Biochemist: Which surface does this 85-residue minibinder cover on its target, a heme-binding protein from Alphaproteobacteria?

Target: MSLTIRTQAVISYATAADLVQGALSHAEDNGWAVAAVAVDPWGAVVASGRMDGVPAPILEFATDKAYTAILGKPTRDFNERMSSGKGLELGMVNRPRLCAWEGGLPVYVEGVLIGALGVSGAAGPEDAACATVAVARLQAD

Starting binder: SRFNADNQRAVIILTVDSIDVVIFRGKKAEVIWLSPKKKEDREKVLKLARELVEAGVKVTLKAPHEVERYLPEFFRELKEVLAKQ

This is the structural model for those sequences.
Amino acid sequence: MSLTIRTQAVISYATAADLVQGALSHAEDNGWAVAAVAVDPWGAVVASGRMDGVPAPILEFATDKAYTAILGKPTRDFNERMSSGKGLELGMVNRPRLCAWEGGLPVYVEGVLIGALGVSGAAGPEDAACATVAVARLQAD
Amino acid sequence: SRFNADNQRAVIILTVDSIDVVIFRGKKAEVIWLSPKKKEDREKVLKLARELVEAGVKVTLKAPHEVERYLPEFFRELKEVLAKQ
């Protein structure tokens, strides 16, 4: 076997847009102002949203959280891992696209990573809740 | 009881690394994060699942097949609780 290929399921625009809207809706219902970004498995933005009054850098933080979650773990758990070992934290210094702040969540369908969602603008747990609710709402059936 | 069937439902998203329990109450949602690696947390999930089912709340479980391999007893117990819906 000299040439092999693989295939991968990828989040659709429709699902990415629904995730973003679900996260922003949860924030609105709780009186939070956030930005949300859905990315494909390579970390490319598929959909984004920024509530009125949320500064542009917050959208960039949400993008970085989504990007980091493509590694397969919520950024909360990524933070725990980076904080757990000698030298892991230091490795973050030369990885400018990684963000270990809560609010990033990988999106799986039947065990396959199809993308990720990142939320920023509220407190860390609140950002994470927006992402978790958005994903759970699409999976409630 | 803090749960009831009127306008409530729940989703449990279970992986080898995390358990997310999301309880929808109309437009509002509550999120509970637990670790499948801690016995105390696995017991909390089972207790929550029982309470939700007893209250008539529909509970949807989303878990990849690898969870059954890594946490077979917990996965089986949770499935048994949810089978009573």
């Amino acid at each position: 076997m000299s040439l092999t290929i693989r295939t991968q399921a990828v989040i659709s625009y429709a699902t990415a847009a629904d995730l973003v809207q679900g996260a922003l809706s949860h924030a609105e219902d709780n009186g939070w102002a956030v930005a949300a970004v859905a990315v494909d498995p390579w970390g490319a933005v598929v959909a984004s949203g920024r509530m009125d009054g949320v500064p542009a850098p917050i959208l960039e933080f949400a993008t970085d959280k989504a990007y980091t979650a493509i590694l397969g773990k919520p950024t909360r758990d990524f933070n725990e891992r980076m904080s757990s070992g000698k030298g892991l934290e230091l490795g973050m210094v030369n990885r400018p696209r990684l963000c270990a702040w809560e609010g990033g969540l990988p999106v799986y369908v039947e065990g396959v990573l199809i993308g990720a969602l990142g939320v920023s603008g509220a407190a860390g747990p609140e950002d994470a809740a927006c992402a978790t609710v958005a994903v759970a709402r699409l999976q409630a059936d | 009881s803090r749960f009831n069937a009127d306008n409530q439902r729940a989703v449990i998203i279970l992986t080898v690394d995390s358990i997310d329990v999301v309880i929808f109450r109309g437009k509002k949602a509550e999120v509970i994060w637990l670790s499948p690696k801690k016995k105390e947390d696995r017991e909390k999930v089972l207790k929550l699942a029982r309470e939700l089912v007893e209250a008539g709340v529909k509970v949807t479980l989303k878990a990849p097949h690898e969870v059954e391999r890594y946490l077979p007893e917990f996965f089986r117990e949770l499935k048994e609780v949810l089978a009573k819906q």

Structural biologist: The binder lays its beta sheet over the target's C-terminal helix, along A128, A129, T132, V133, A136, R137, Q139 and A140, and also reaches target K73 and R76. Every structure and outcome we discuss is a computed prediction, with no experimental test behind it.

Biochemist: The first trial is K27Y, in a binder loop. How does it compare with the start, our incumbent?

Structural biologist: Predicted binding is essentially unchanged. The lysine only grazes target D29 and R137, whereas tyrosine rests against target S25 and R137, with a hydrogen bond to the first and a backbone hydrogen bond to the second. The added contacts bring no clear benefit, so K27 stays.

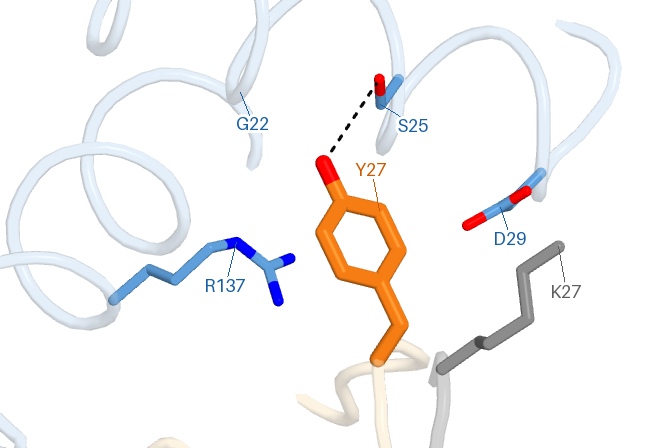
K27Y near target G22, S25, D29 and R137, with the old side chain gray, the new one orange and target residues blue. Only one of the repeated predictions is pictured each time, with dashes for its possible hydrogen bonds; a bond that most other predictions lack is treated as absent in the text.

Biochemist: What about A29R, on the binder's third strand?

Structural biologist: It is predicted to be very harmful. Alanine sits against target V133, and with arginine the binder cannot be placed reliably at all. Presumably there is too little room for a long, charged side chain.

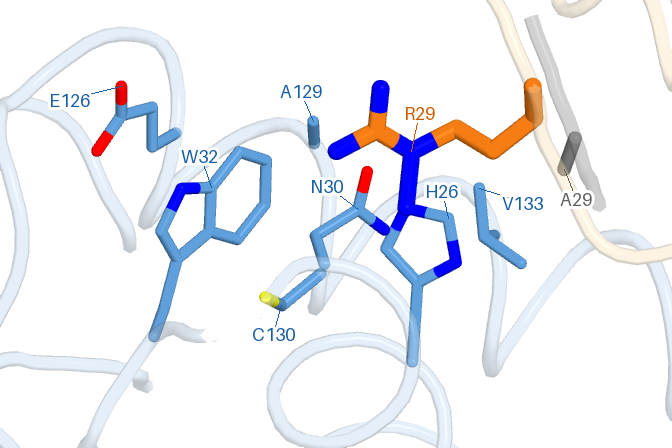
A29R with target residues including H26, W32, A129 and V133.

Biochemist: And T60S, on the fourth strand?

Structural biologist: That is predicted to be harmless. Threonine skims target Q139 and D141, and serine does likewise while also brushing A140. Elsewhere, binder K27 gains a salt bridge to target D29, but there is no net advantage and the incumbent stands.

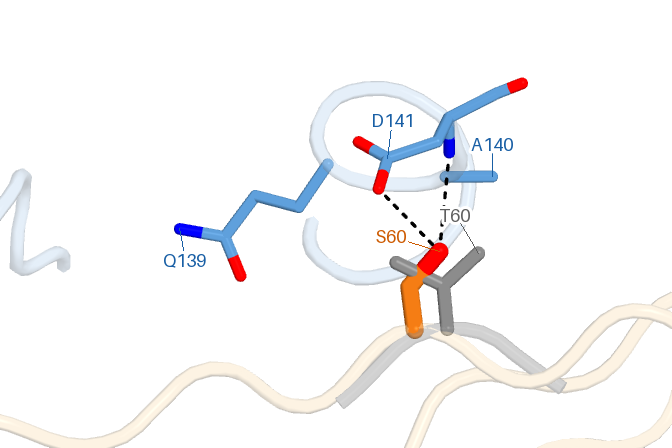
T60S beside target Q139, A140 and D141.

Biochemist: What does V31F do on the third strand?

Structural biologist: It leaves predicted binding about the same. Valine contacts target A129, and phenylalanine extends to T132 as well. The position seems to have space for a ring without needing one, so valine remains.

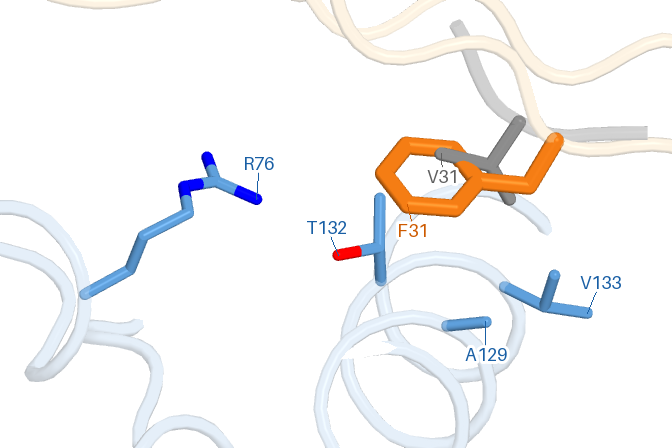
V31F with target R76, A129, T132 and V133.

Biochemist: Back in the loop, how does K27L fare?

Structural biologist: It is predicted to be neutral and is not kept. In place of lysine's glancing contacts with target D29 and R137, leucine has a backbone hydrogen bond to R137. With lysine, tyrosine and leucine all comparable, this side chain appears to matter little.

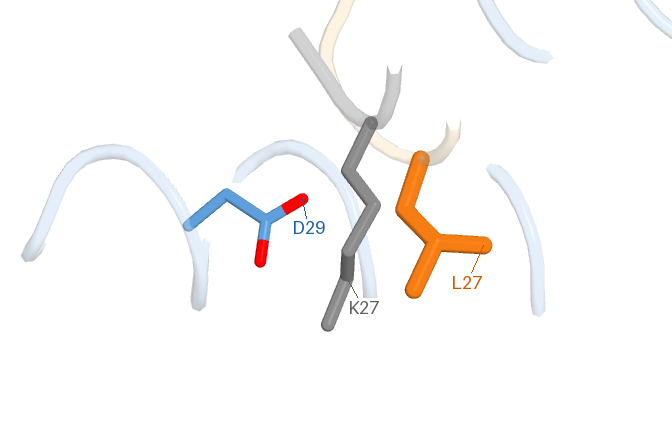
K27L near target D29.

Biochemist: What happens with V22L, on the second strand?

Structural biologist: It is predicted to weaken binding. Valine lies against target A136, while leucine meets T132 and V133 instead, and binder V11 loses its packing with target A136 and A140. The longer side chain may prop the sheet away from the helix, at its neighbor's expense.

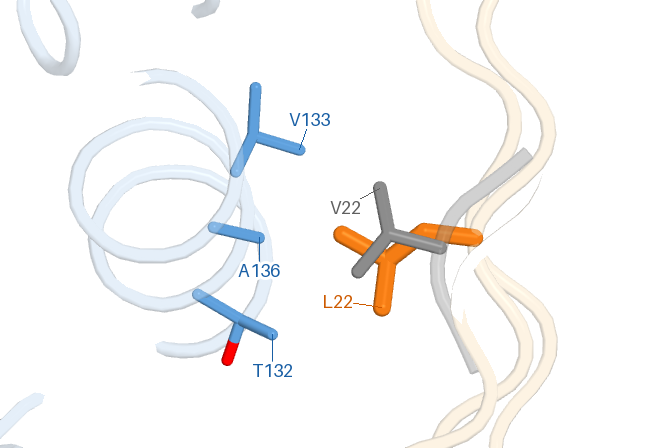
V22L facing target T132, V133 and A136.

Biochemist: How about W33F, on the third strand?

Structural biologist: Predicted binding is improved, and this becomes the incumbent. Tryptophan contacts target R76, A128 and A129; phenylalanine keeps both alanines and exchanges R76 for T132. The smaller ring may settle more easily against the helix in this version of the binder.

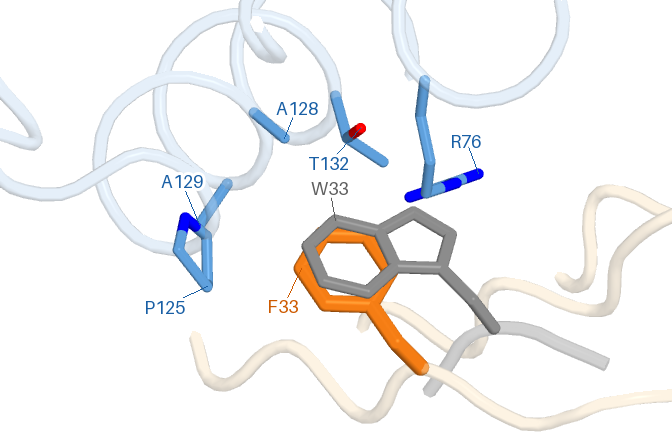
W33F among target R76, P125, A128, A129 and T132.

Biochemist: With F33 in place, what comes of D20K/K58I, on the second strand and in a loop?

Structural biologist: The pair is predicted to destabilize the complex. In the incumbent, binder D20 forms a salt bridge with target R76 and touches T132. Lysine keeps only the T132 contact, and a new bridge from binder R9 to target D141 does not compensate. Binder position 58 has no persistent contact with the target either way. Reversing a charge beside an arginine is the likelier cause, though neither change is tested alone.

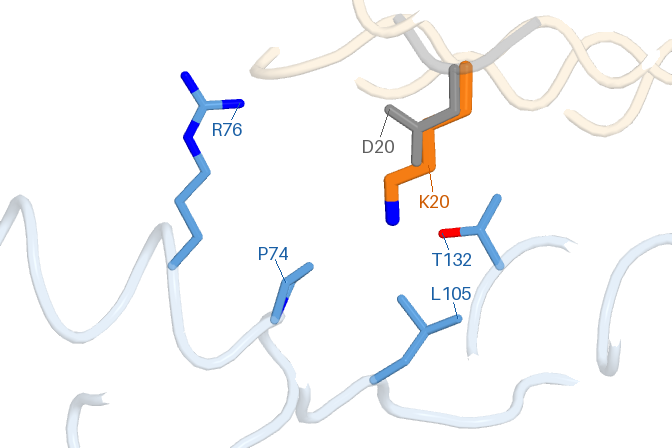
D20K with target P74, R76, L105 and T132.

Biochemist: And F33Y, which adds a hydroxyl to the ring?

Structural biologist: Here predicted binding is reduced, so F33 stays. Phenylalanine's packing with target A128, A129 and T132 gives way to contact with R76 and hydrogen bonds to the backbone of A128 and A129. In this setting, those bonds may not repay the lost packing and the cost of stripping water from the hydroxyl.

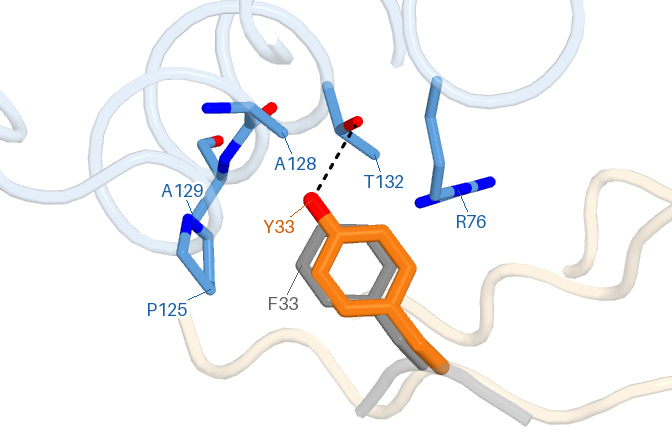
F33Y among target R76, P125, A128, A129 and T132.

Biochemist: What is the effect of R9K, on the first strand?

Structural biologist: It is predicted to be harmless, without displacing the incumbent. Arginine hardly reaches target A140, and lysine sits more closely against it. Both offer a flexible, positive side chain at the rim, which may be why they are interchangeable.

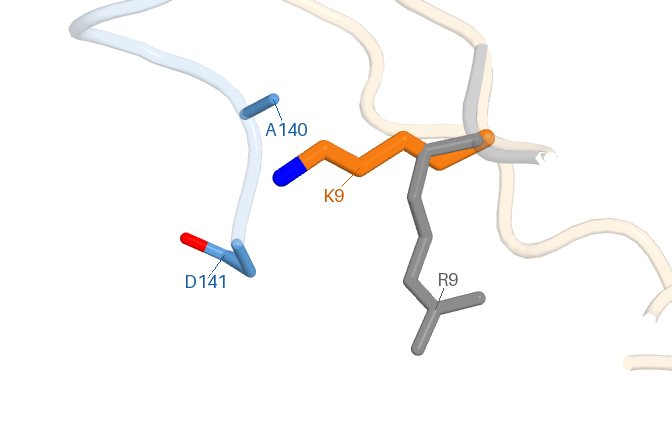
R9K beside target A140 and D141.

Biochemist: How does T15M/K62V do, on the first and fourth strands?

Structural biologist: It is predicted to strengthen binding, and both changes carry forward. Threonine makes no lasting contact, but methionine reaches target P74, L105, P106 and Y108, a largely nonpolar patch suited to its flexible, hydrophobic chain. Valine keeps lysine's contact with target Q139.

Elsewhere, binder S18 now touches target P74 and hydrogen-bonds to R76, and binder D20 hydrogen-bonds to target T132. Binder D17 escapes the like charge of target D77, while binder K27 loses a backbone hydrogen bond to target R137. The methionine is a tempting explanation, but the credit belongs to the pair.

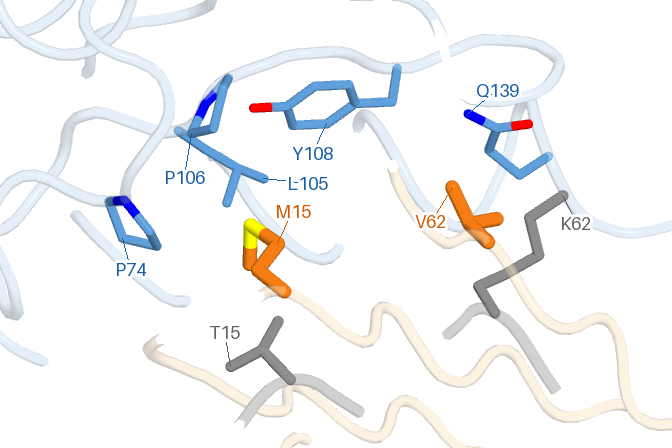
T15M/K62V with target P74, L105, P106, Y108 and Q139.

Biochemist: What does F33Y do on this incumbent?

Structural biologist: This time it is predicted to be helpful, and Y33 is adopted. Phenylalanine here contacts target R76, A128, A129 and T132, whereas tyrosine concentrates on R76, lying against it and forming a hydrogen bond. Binder F24 gains target A140, and binder K27 recovers its backbone bond. Against that, binder M15 loses target L105, binder S18 loses target P74 and R76, and binder D17 is again near target D77.

The same change thus has opposite outcomes before and after T15M/K62V. Perhaps that pair shifts the binder's seating so that the hydroxyl finds a more useful partner.

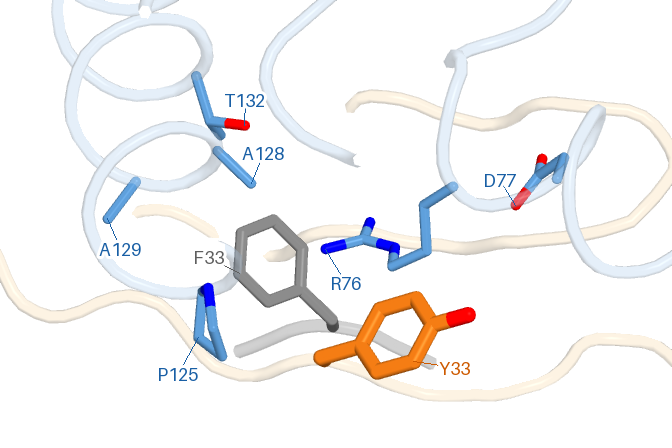
F33Y with target residues including R76, D77, A128 and T132.

Biochemist: What about Y33F/A63H, which restores phenylalanine and alters the loop after the fourth strand?

Structural biologist: Together they leave predicted binding roughly unchanged, and the incumbent holds. Phenylalanine gives up the hydrogen bond to target R76 but still touches it, adding A128 and A129. Binder A63 grazes target G111, histidine also grazes Y108, and binder D20 gains a hydrogen bond to target T132. The two changes could be offsetting each other, but this trial cannot separate them.

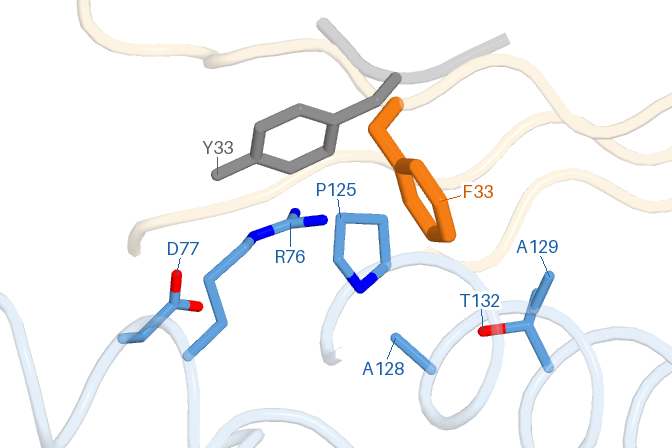
Y33F with target residues including R76, A128 and A129.

Biochemist: And V11Y, on the first strand?

Structural biologist: Predicted binding is sharply reduced. Tyrosine meets the same target residues as valine, A136, Q139 and A140. Binder F24 loses target A140, while binder D20 gains a hydrogen bond to target T132. These contacts hardly explain so large a drop, though a bulky ring might crowd the close fit between sheet and helix.

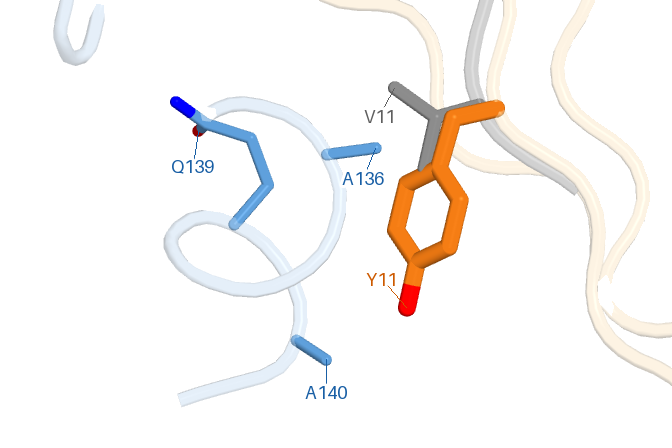
V11Y facing target A136, Q139 and A140.

Biochemist: How does Y33H compare with the incumbent?

Structural biologist: It is predicted to be neutral, so tyrosine remains. Histidine likewise lies against target R76 and hydrogen-bonds to it, suggesting that a smaller polar ring can do the same job.

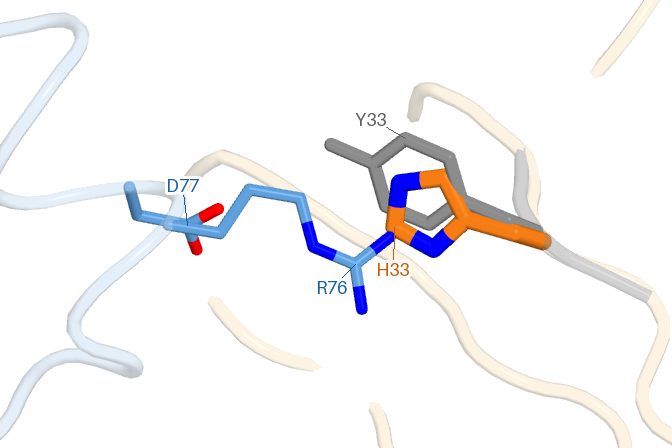
Y33H beside target R76 and D77.

Biochemist: And Y33D, with a carboxylate in place of the ring?

Structural biologist: Again, predicted binding is about the same, and Y33 is retained. A salt bridge to target R76 replaces tyrosine's hydrogen bond and packing. In this background, a polar interaction with that arginine seems sufficient even without a ring.

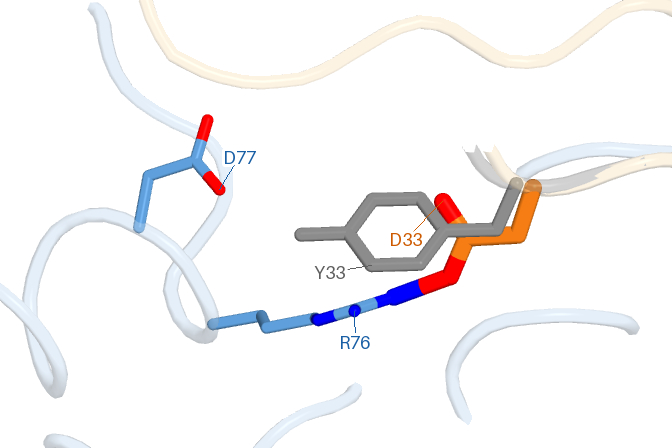
Y33D beside target R76 and D77.

Biochemist: What follows from F24W, on the second strand?

Structural biologist: It is predicted to destabilize the complex greatly. Phenylalanine spans target V133, A136, R137 and A140, but the larger tryptophan keeps only A136 and R137. The effects spread: binder V22 and V31 gain contact with target T132, binder S18 switches its hydrogen bond from target D77 to R76, and binder K27 loses its backbone bond to target R137. Binder D17 does move clear of target D77, but overall the indole appears to push the sheet out of position.

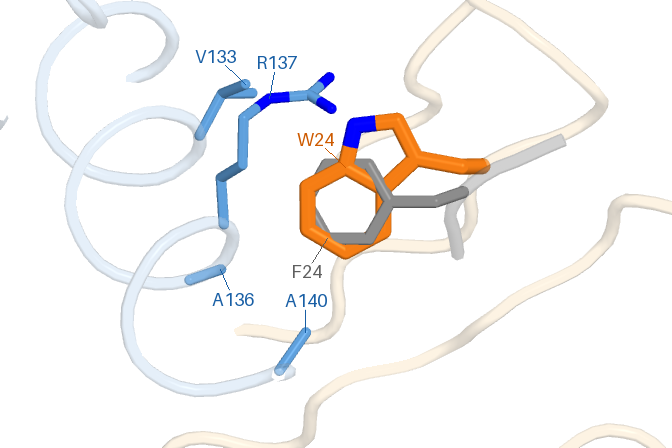
F24W against target V133, A136, R137 and A140.

Biochemist: How does R9K behave in the present background?

Structural biologist: As before, it is predicted to be harmless. Arginine brushes target A140 and D141, and lysine makes firmer contact with A140 to no evident gain. R9 stays.

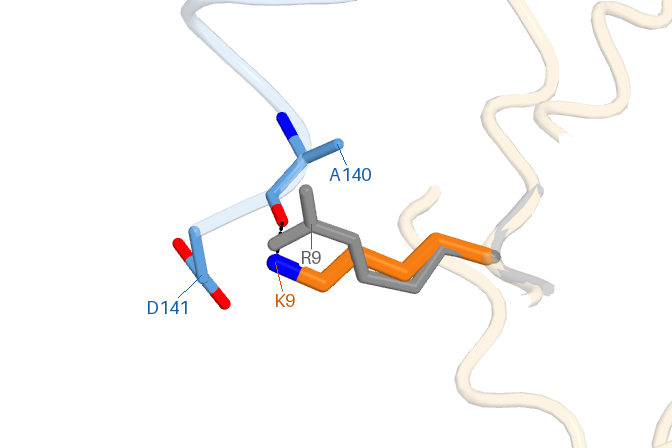
R9K near target A140 and D141.

Biochemist: What about V22T, on the second strand?

Structural biologist: That change is predicted to weaken binding. Threonine keeps valine's contact with target A136, while target T132 gains a hydrogen bond from binder D20 and packing from binder V31. Since threonine and valine are similar in shape, the likely cost is burying a hydroxyl against a nonpolar alanine.

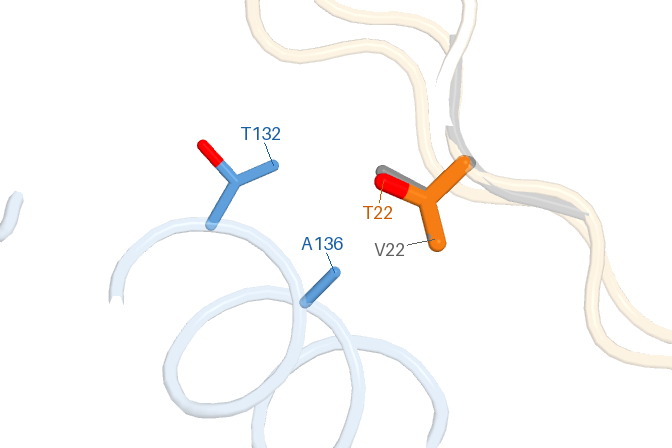
V22T with target T132 and A136.

Biochemist: Which design ranks highest overall?

Structural biologist: The incumbent carrying T15M/W33Y/K62V, whose predicted binding is greatly improved over the start and whose interface is modelled with confidence.

Its sequence is: SRFNADNQRAVIILMVDSIDVVIFRGKKAEVIYLSPKKKEDREKVLKLARELVEAGVKVTLVAPHEVERYLPEFFRELKEVLAKQ

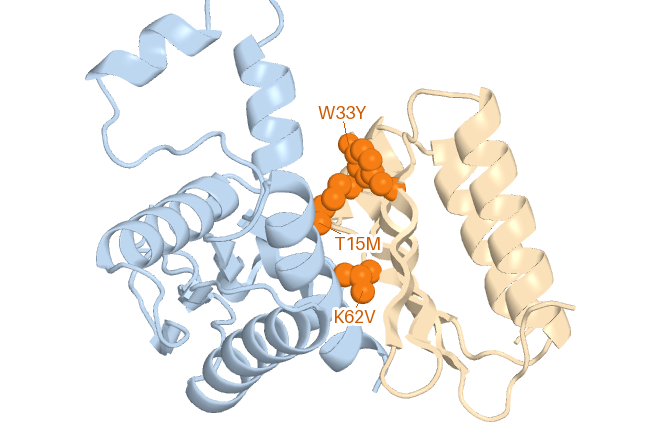
The whole final complex, with the target pale blue, the binder pale orange and the side chains of T15M/W33Y/K62V as orange spheres.

Biochemist: So what does this target want from a binder?

Structural biologist: The predictions favor a closely fitted nonpolar face over target V133, A136 and A140, made of valines at binder positions 11 and 22, phenylalanine at 24 and alanine at 29. Beside it, they favor binder M15 and V62, tested only together, with methionine on target P74, P106 and Y108 and valine on Y108 and Q139. Binder P64 and H65 extend that edge over target Y108, E110 and G111, though neither is varied.

Around target R76, they favor polar partners: aspartate at binder position 20 and, once M15 and V62 are present, tyrosine at 33, with histidine or aspartate about as good. Binder D17 adds a salt bridge to target K73. Binder positions 9, 27, 31 and 60 tolerate the changes tried.

What the predictions disfavor is extra bulk at binder positions 11, 22, 24 and 29, a polar group at 22 and, probably, a positive charge at 20. They also caution against judging position 33 apart from the rest of the interface.